# Designing a minibinder for a DUF6751 family protein

The chemical problem at this site is one of mixed character. Valines, tyrosines and a methionine lie among lysines and an aspartate, so a binder must cover nonpolar surface without leaving nearby charges and backbone groups short of partners. The target is a DUF6751 family protein from Absicoccus, possibly a single domain of it, and the binder has 90 residues. Every structure and binding outcome described here comes from computation, with nothing measured.

Target sequence: MLDADQVITHVYSVYDKATRTNDHKKEVLTGSWFRKSQVAIENRSAVNADSVVVRIPVATVADAPVIKATDYMVLGDADIEGKTLADIKKAYPECFEVQSVTYNMHSVSGYSKHVRVSGS

Starting binder: SLMKFKLRDKKGRILYAIAKEGPPEEPDLLPYLIFIGKEENDPAVANLVTVSSEEELINKALPLVGKKGGKEIGLPDFEVESVELIEETN

In the starting model, the binder's L33, F35 and A46 form a nonpolar face against the target's V61, V66, Y103 and M105. A binder loop spanning positions 24 to 27 runs beside target S13, Y15 and N22. Binder K20 hydrogen-bonds to the target backbone, and binder D42 pairs with target K113. Each trial makes substitutions in the incumbent, the best design so far, and is judged against it. Substituted positions always belong to the binder.

## The edges of the interface

Trial 1 changes D to A at position 42, and the result is predicted to bind worse than the incumbent. This loop aspartate forms a salt bridge with target K113, whereas alanine makes no lasting contact. Because the substitution stands alone, the lost charge pair is the natural explanation.

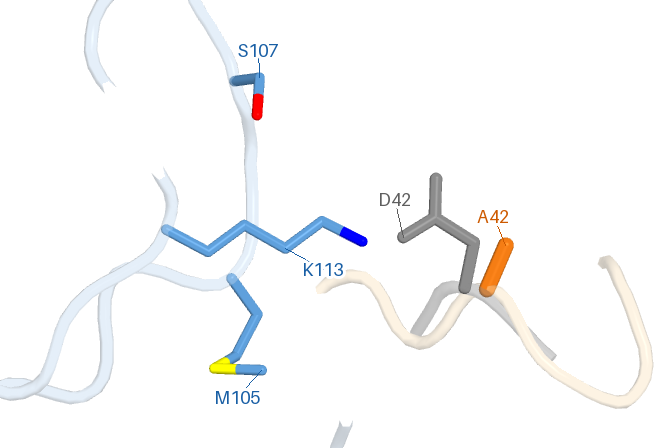
D to A at binder position 42 near target M105, S107 and K113, with the old side chain gray, the new one orange and target residues blue. These views use one predicted model apiece and draw its polar contacts as dashes; a bond that most other predictions lack is treated as absent in the text.

Trial 2 combines L to K at position 29, L to Y at 48, L to E at 64 and E to V at 79, which is expected to make the binder neither tighter nor looser. Only position 48, on the fourth strand, touches the target. Leucine there rests against target K68, and tyrosine reaches V66 as well. The added contact brings no net predicted gain in this combination, and the starting design stays in place.

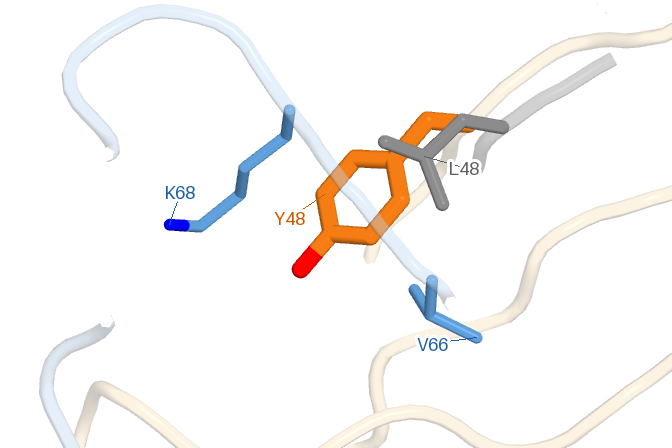
L to Y at binder position 48, with target V66 and K68.

## The nonpolar face and the loop beside it

Trial 3 makes E to I at position 25, L to G at 33 and F to Y at 35, and the predicted effect on binding is strongly unfavorable. The model no longer places the binder reliably, so only the old contacts can guide us. Binder E25 lies against target S13 and hydrogen-bonds through its backbone to N22. On the third strand, binder L33 covers target V66 and Y103, while F35 covers V61, Y103 and M105. Glycine strips away a nonpolar side chain and tyrosine adds a polar group, but their effects cannot be separated here.

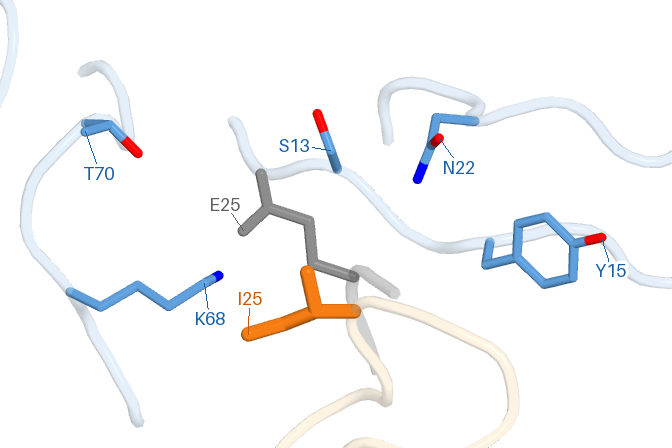
E to I at binder position 25, with target S13, Y15, N22, K68 and T70.

With E to D at position 25, E to R at 26, F to V at 35 and A to V at 46, predicted binding deteriorates in trial 4. The shorter acid keeps its contacts with target S13 and N22 and no longer sits close to the like charge of D71. Position 26 still only grazes target Y15, and valine at 46 still meets Y103. The clearest loss is at 35, where valine reaches target V61 but neither Y103 nor M105, suggesting that it is too small for this patch.

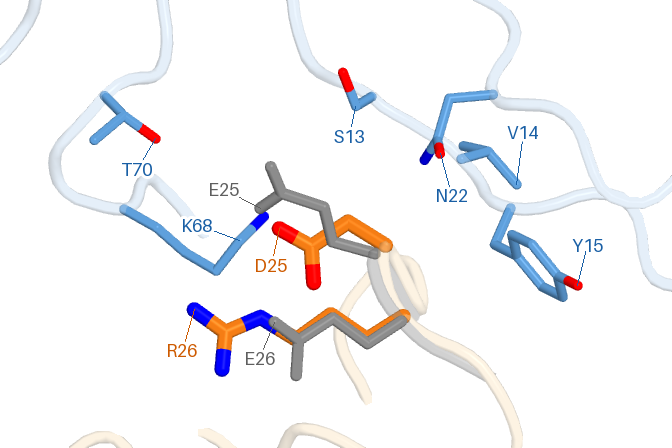
E to D at binder position 25 and E to R at 26, with target S13, V14, Y15, N22, K68 and T70.

Trial 5, L to F at position 33 alone, is predicted to bind far worse than the incumbent. Leucine fits against target V66 and Y103, but phenylalanine yields no dependable model of the complex. Both are hydrophobic, so shape is the likely issue: a broad, rigid ring may not fit where a branched chain does.

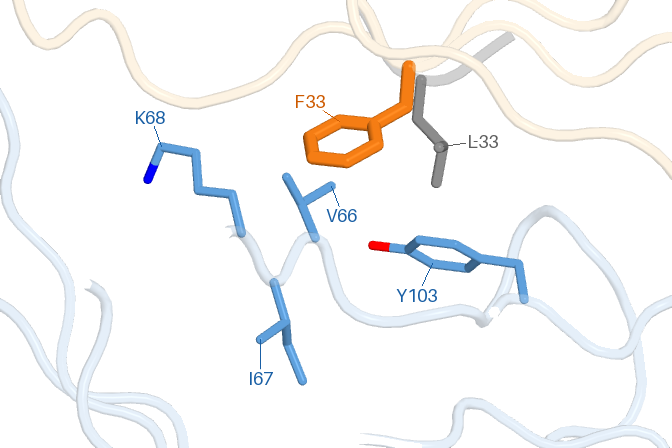
L to F at binder position 33, with target V66, I67, K68 and Y103.

In trial 6, F to Y at position 35 is expected to make a much looser binder. One added hydroxyl is enough to leave the docking uncertain. The phenylalanine sits among target V61, Y103 and M105, where a hydroxyl might be crowded or buried without a hydrogen-bond partner. This substitution could by itself account for the outcome of trial 3.

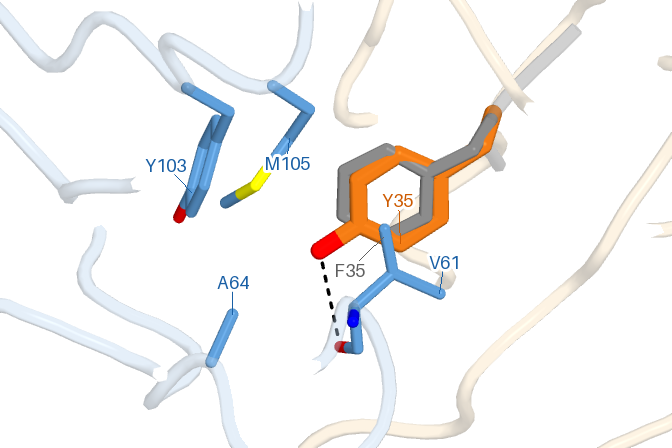
F to Y at binder position 35, with target V61, A64, Y103 and M105.

For trial 7, with E to K at position 26, L to M at 33, D to W at 42 and A to P at 46, the computed effect is strongly unfavorable. No reliable complex emerges. The set removes the acid that pairs with target K113, alters two neighbors of Y103 and reverses a charge near Y15. Proline also lacks the backbone NH that strands use for pairing. With so many suspects, methionine at 33 cannot be judged separately.

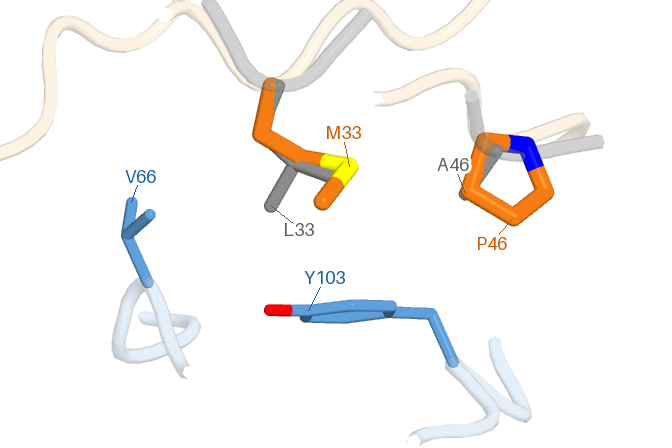
L to M at binder position 33 and A to P at 46, with target V66 and Y103.

## The strands facing target residues 61 to 68

Trial 8 brings L to F at position 2, K to G at 20, E to Q at 26 and F to V at 35, and predicted binding falls sharply. The binder's placement is again uncertain. In the incumbent, L2 touches target A62, while K20 lies across V66 and hydrogen-bonds to the backbone of A62 and A64. Glycine can do neither of the lysine's jobs. Valine at 35 still allowed a defined complex in trial 4, so the other substitutions probably add to the damage.

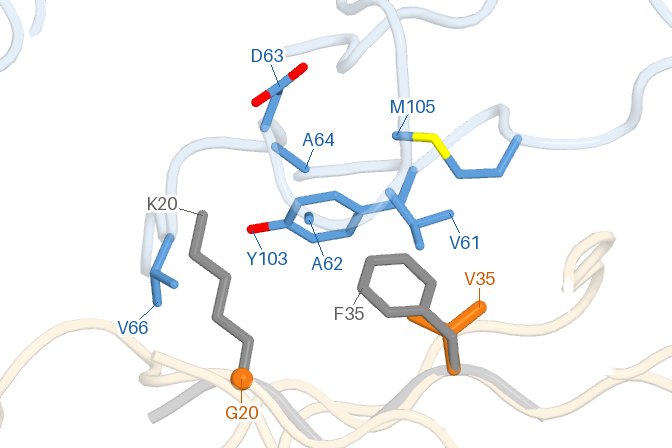
F to V at binder position 35 and K to G at 20, laid onto the earlier design's pose, with target V61, A62, D63, A64, V66, Y103 and M105.

Trial 9, with L to D at position 2, E to L at 21 and L to F at 48, is predicted to bind better than the incumbent. The contacts do little to explain why. Position 2 loses most of its contact with target A62, position 21 skims V66 as before, and phenylalanine at 48 rests on K68 as leucine did. A ring can lie well along a lysine's hydrocarbon stem, but the gain belongs to the group. All three substitutions enter the incumbent.

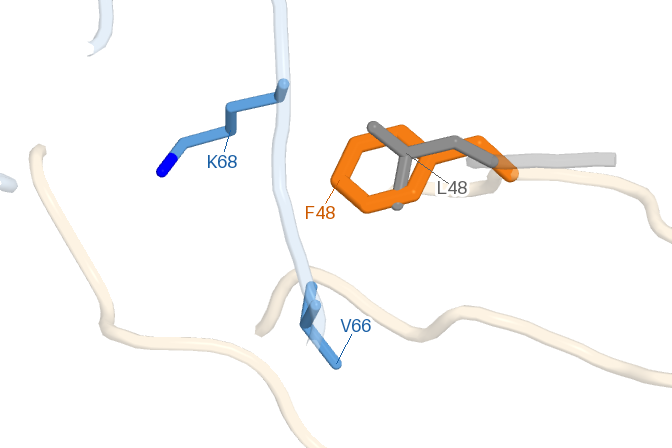
L to F at binder position 48, with target V66 and K68.

In trial 10, D to L at position 2, E to D at 26 and V to P at 45 are expected to make the binder much looser. Leucine recovers its contact with target A62, but positions 26 and 45 lose their light contacts with target Y15 and H106. Binder E25, which in the incumbent now lies against target K68, loses that contact too. Proline may distort the fourth strand, though nothing isolates it.

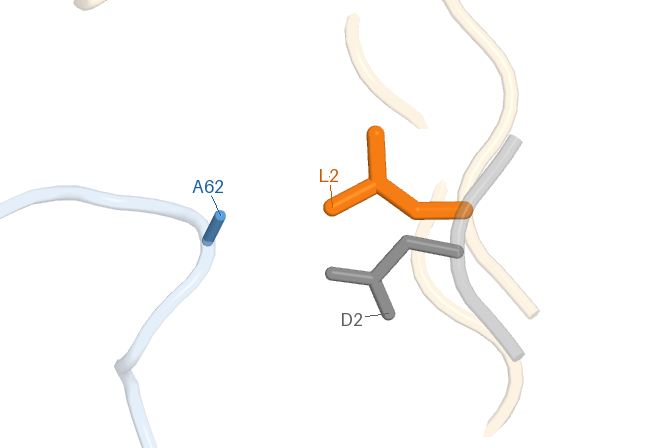
D to L at binder position 2, with target A62.

## The binder's helix

Trial 11 tests L to E at position 64 alone, and the predicted effect is favorable. Neither residue has a steady contact with the target, so the contacts offer no explanation. Glutamate may suit the helix surface or the binder's overall charge. The same substitution was part of the neutral trial 2, so its benefit may depend on context. E64 is carried forward.

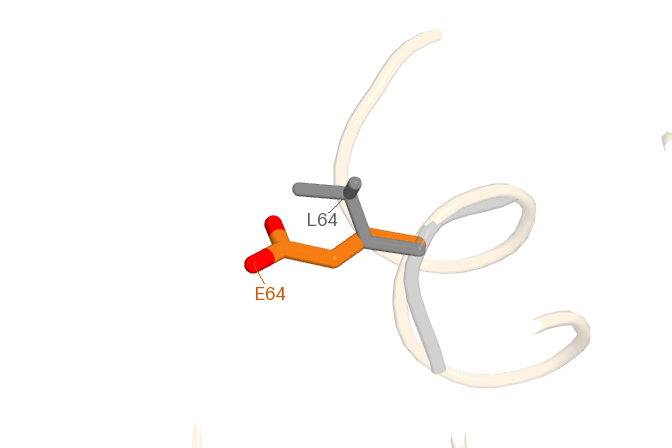
L to E at binder position 64, with no target residue close enough to be drawn.

## The loop at positions 24 to 27 and the flanking strands

With E to K at position 25, L to F at 33, D to Y at 42 and A to L at 46, predicted binding deteriorates severely in trial 12. The model finds no convincing placement. The incumbent's E25 forms a salt bridge with target K68, so lysine would set like charges together. The set also removes the partner of target K113, enlarges the residue facing Y103 and repeats the phenylalanine that was costly alone.

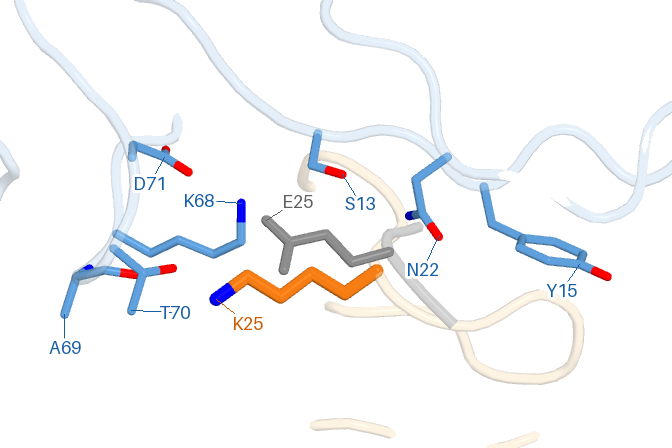
E to K at binder position 25, laid onto the earlier design's pose, with target S13, Y15, N22, K68, A69, T70 and D71.

Trial 13 combines D to L at position 2, G to S at 22, P to I at 27 and L to F at 33, and is predicted to bind far worse. Binder D2 and G22 only brush target A62 and V66, while P27 rests on Y15. The variant has no trustworthy bound arrangement, which phenylalanine at 33 could explain alone, so we learn little about the other three.

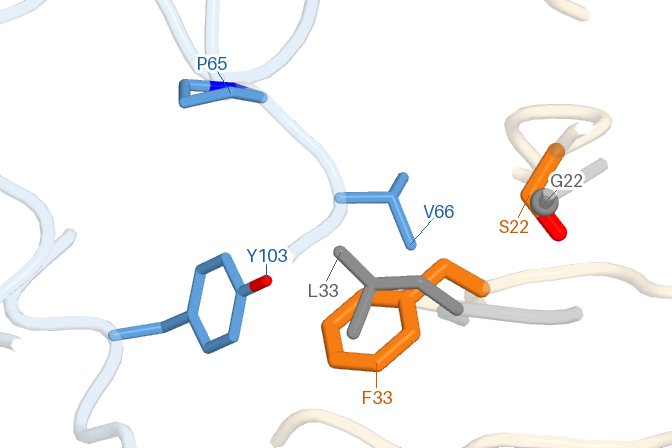
L to F at binder position 33 and G to S at 22, with target P65, V66 and Y103.

In trial 14, E to I at position 25, P to Q at 27, P to L at 43 and A to N at 46 are expected to give a much looser binder. There are no dependable new contacts to read. Isoleucine cannot pair with target K68, and asparagine puts a polar group against Y103. Replacing the prolines beside target Y15 and V61 may also slacken two binder loops.

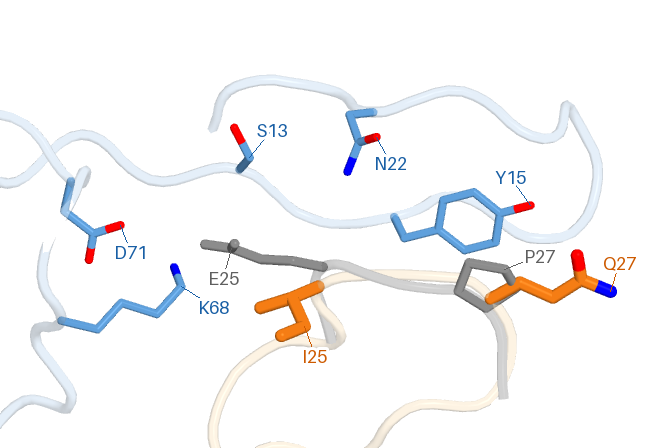
E to I at binder position 25 and P to Q at 27, with target S13, Y15, N22, K68 and D71.

## The second strand and its neighbors

Trial 15 makes D to K at position 2, K to L at 20, A to P at 44 and A to G at 46, with an unfavorable predicted effect. Leucine at 20 touches target A62 but gives up the backbone hydrogen bonds and the V66 contact. Glycine at 46 hardly reaches target Y103. Position 2 remains marginal, proline at 44 keeps target M105 and H106, and binder F35 gains a contact with A64. The losses at 20 and 46 are the likeliest causes.

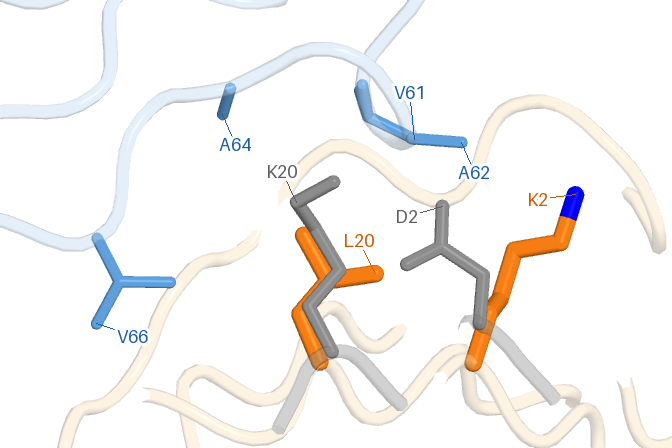
K to L at binder position 20 and D to K at 2, with target V61, A62, A64 and V66.

With P to Q at position 23, E to D at 26, F to W at 35 and F to K at 48, predicted binding drops steeply in trial 16. The binder shifts on the target. Position 23 trades target Y12 for A69, position 26 leaves Y15, and lysine at 48 loses V66 and K68, perhaps repelled by the latter. Tryptophan keeps the phenylalanine's partners, and binder I18 and K20 gain contacts near target V61. Yet the hydrogen bonds from binder K20 to target A62 and from binder P24 to target Y15 disappear, as does binder E25's contact with S13. The new packing seems a poor trade for these anchors.

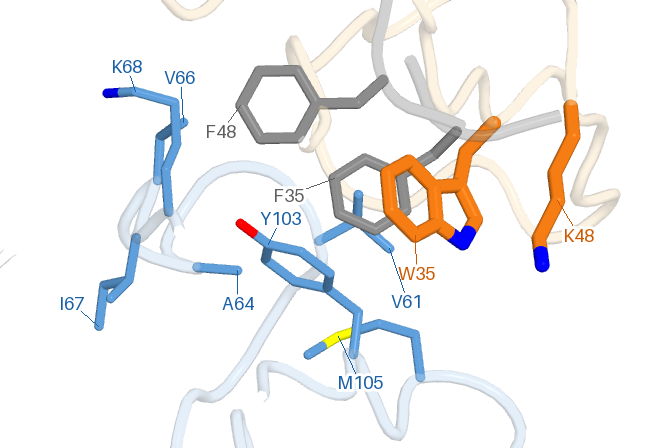
F to W at binder position 35 and F to K at 48, with target V61, A64, V66, I67, K68, Y103 and M105.

Trial 17, with D to L at position 2, P to R at 23, P to L at 24 and P to S at 31, is predicted to bind better than the incumbent. Where proline at 23 touched only target Y12, arginine lies against Y12 and V14, hydrogen-bonds to the V66 backbone and forms a salt bridge with D71, despite the nearby positive K68. Leucine at 24 keeps the backbone hydrogen bond to target Y15 and adds packing against Y15 and K17. Leucine at 2 regains target A62, and position 31 remains out of contact. Binder E25 loses target S13 and N22 but also escapes the like charge of D71. Positions 23 and 24 plausibly drive the gain, though neither is tested alone. All four substitutions are kept.

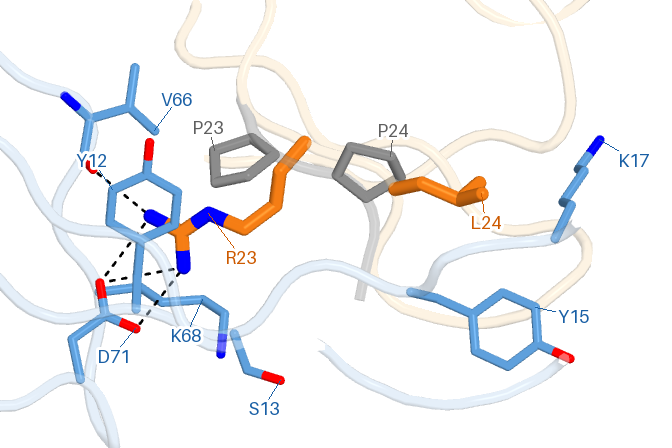
P to R at binder position 23 and P to L at 24, with target Y12, S13, Y15, K17, V66, K68 and D71.

## What the target wants from a binder

The design from trial 17 is the best overall, with a confidently modelled interface and far better predicted binding than the start. It differs from the start by L21, R23, L24, S31, F48 and E64.

Final binder: SLMKFKLRDKKGRILYAIAKLGRLEEPDLLSYLIFIGKEENDPAVANFVTVSSEEELINKALPEVGKKGGKEIGLPDFEVESVELIEETN

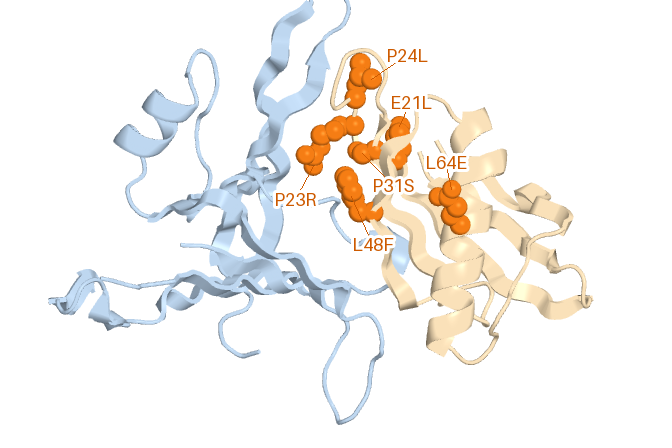
The whole final complex, with the target pale blue, the binder pale orange and the side chains that differ from the start as orange spheres.

The predictions favor a closely fitted nonpolar center: binder L33 on target V66 and Y103, and binder F35 on V61, Y103 and M105. Alanines at 44 and 46 complete that face, and L2 and F48 cover target A62 and K68, although the evidence for these four is less direct.

Around the center, they favor polar groups with specific partners: an acid at 42 for target K113, glutamate at 25 for K68, lysine at 20 for the backbone of A62 and A64, and arginine at 23 for D71 and the V66 backbone. Binder L24 and P27 supply nonpolar cover for target Y15. Of these, only position 42 is tested alone. Away from the interface, glutamate at 64 is favored for reasons the contacts do not show.

The clearest things to avoid are phenylalanine at 33, tyrosine at 35 and loss of the acid at 42. Combined substitutions also argue, less firmly, against shrinking 35, removing the lysine at 20, placing lysine beside target K68 and putting proline at 45 or 46.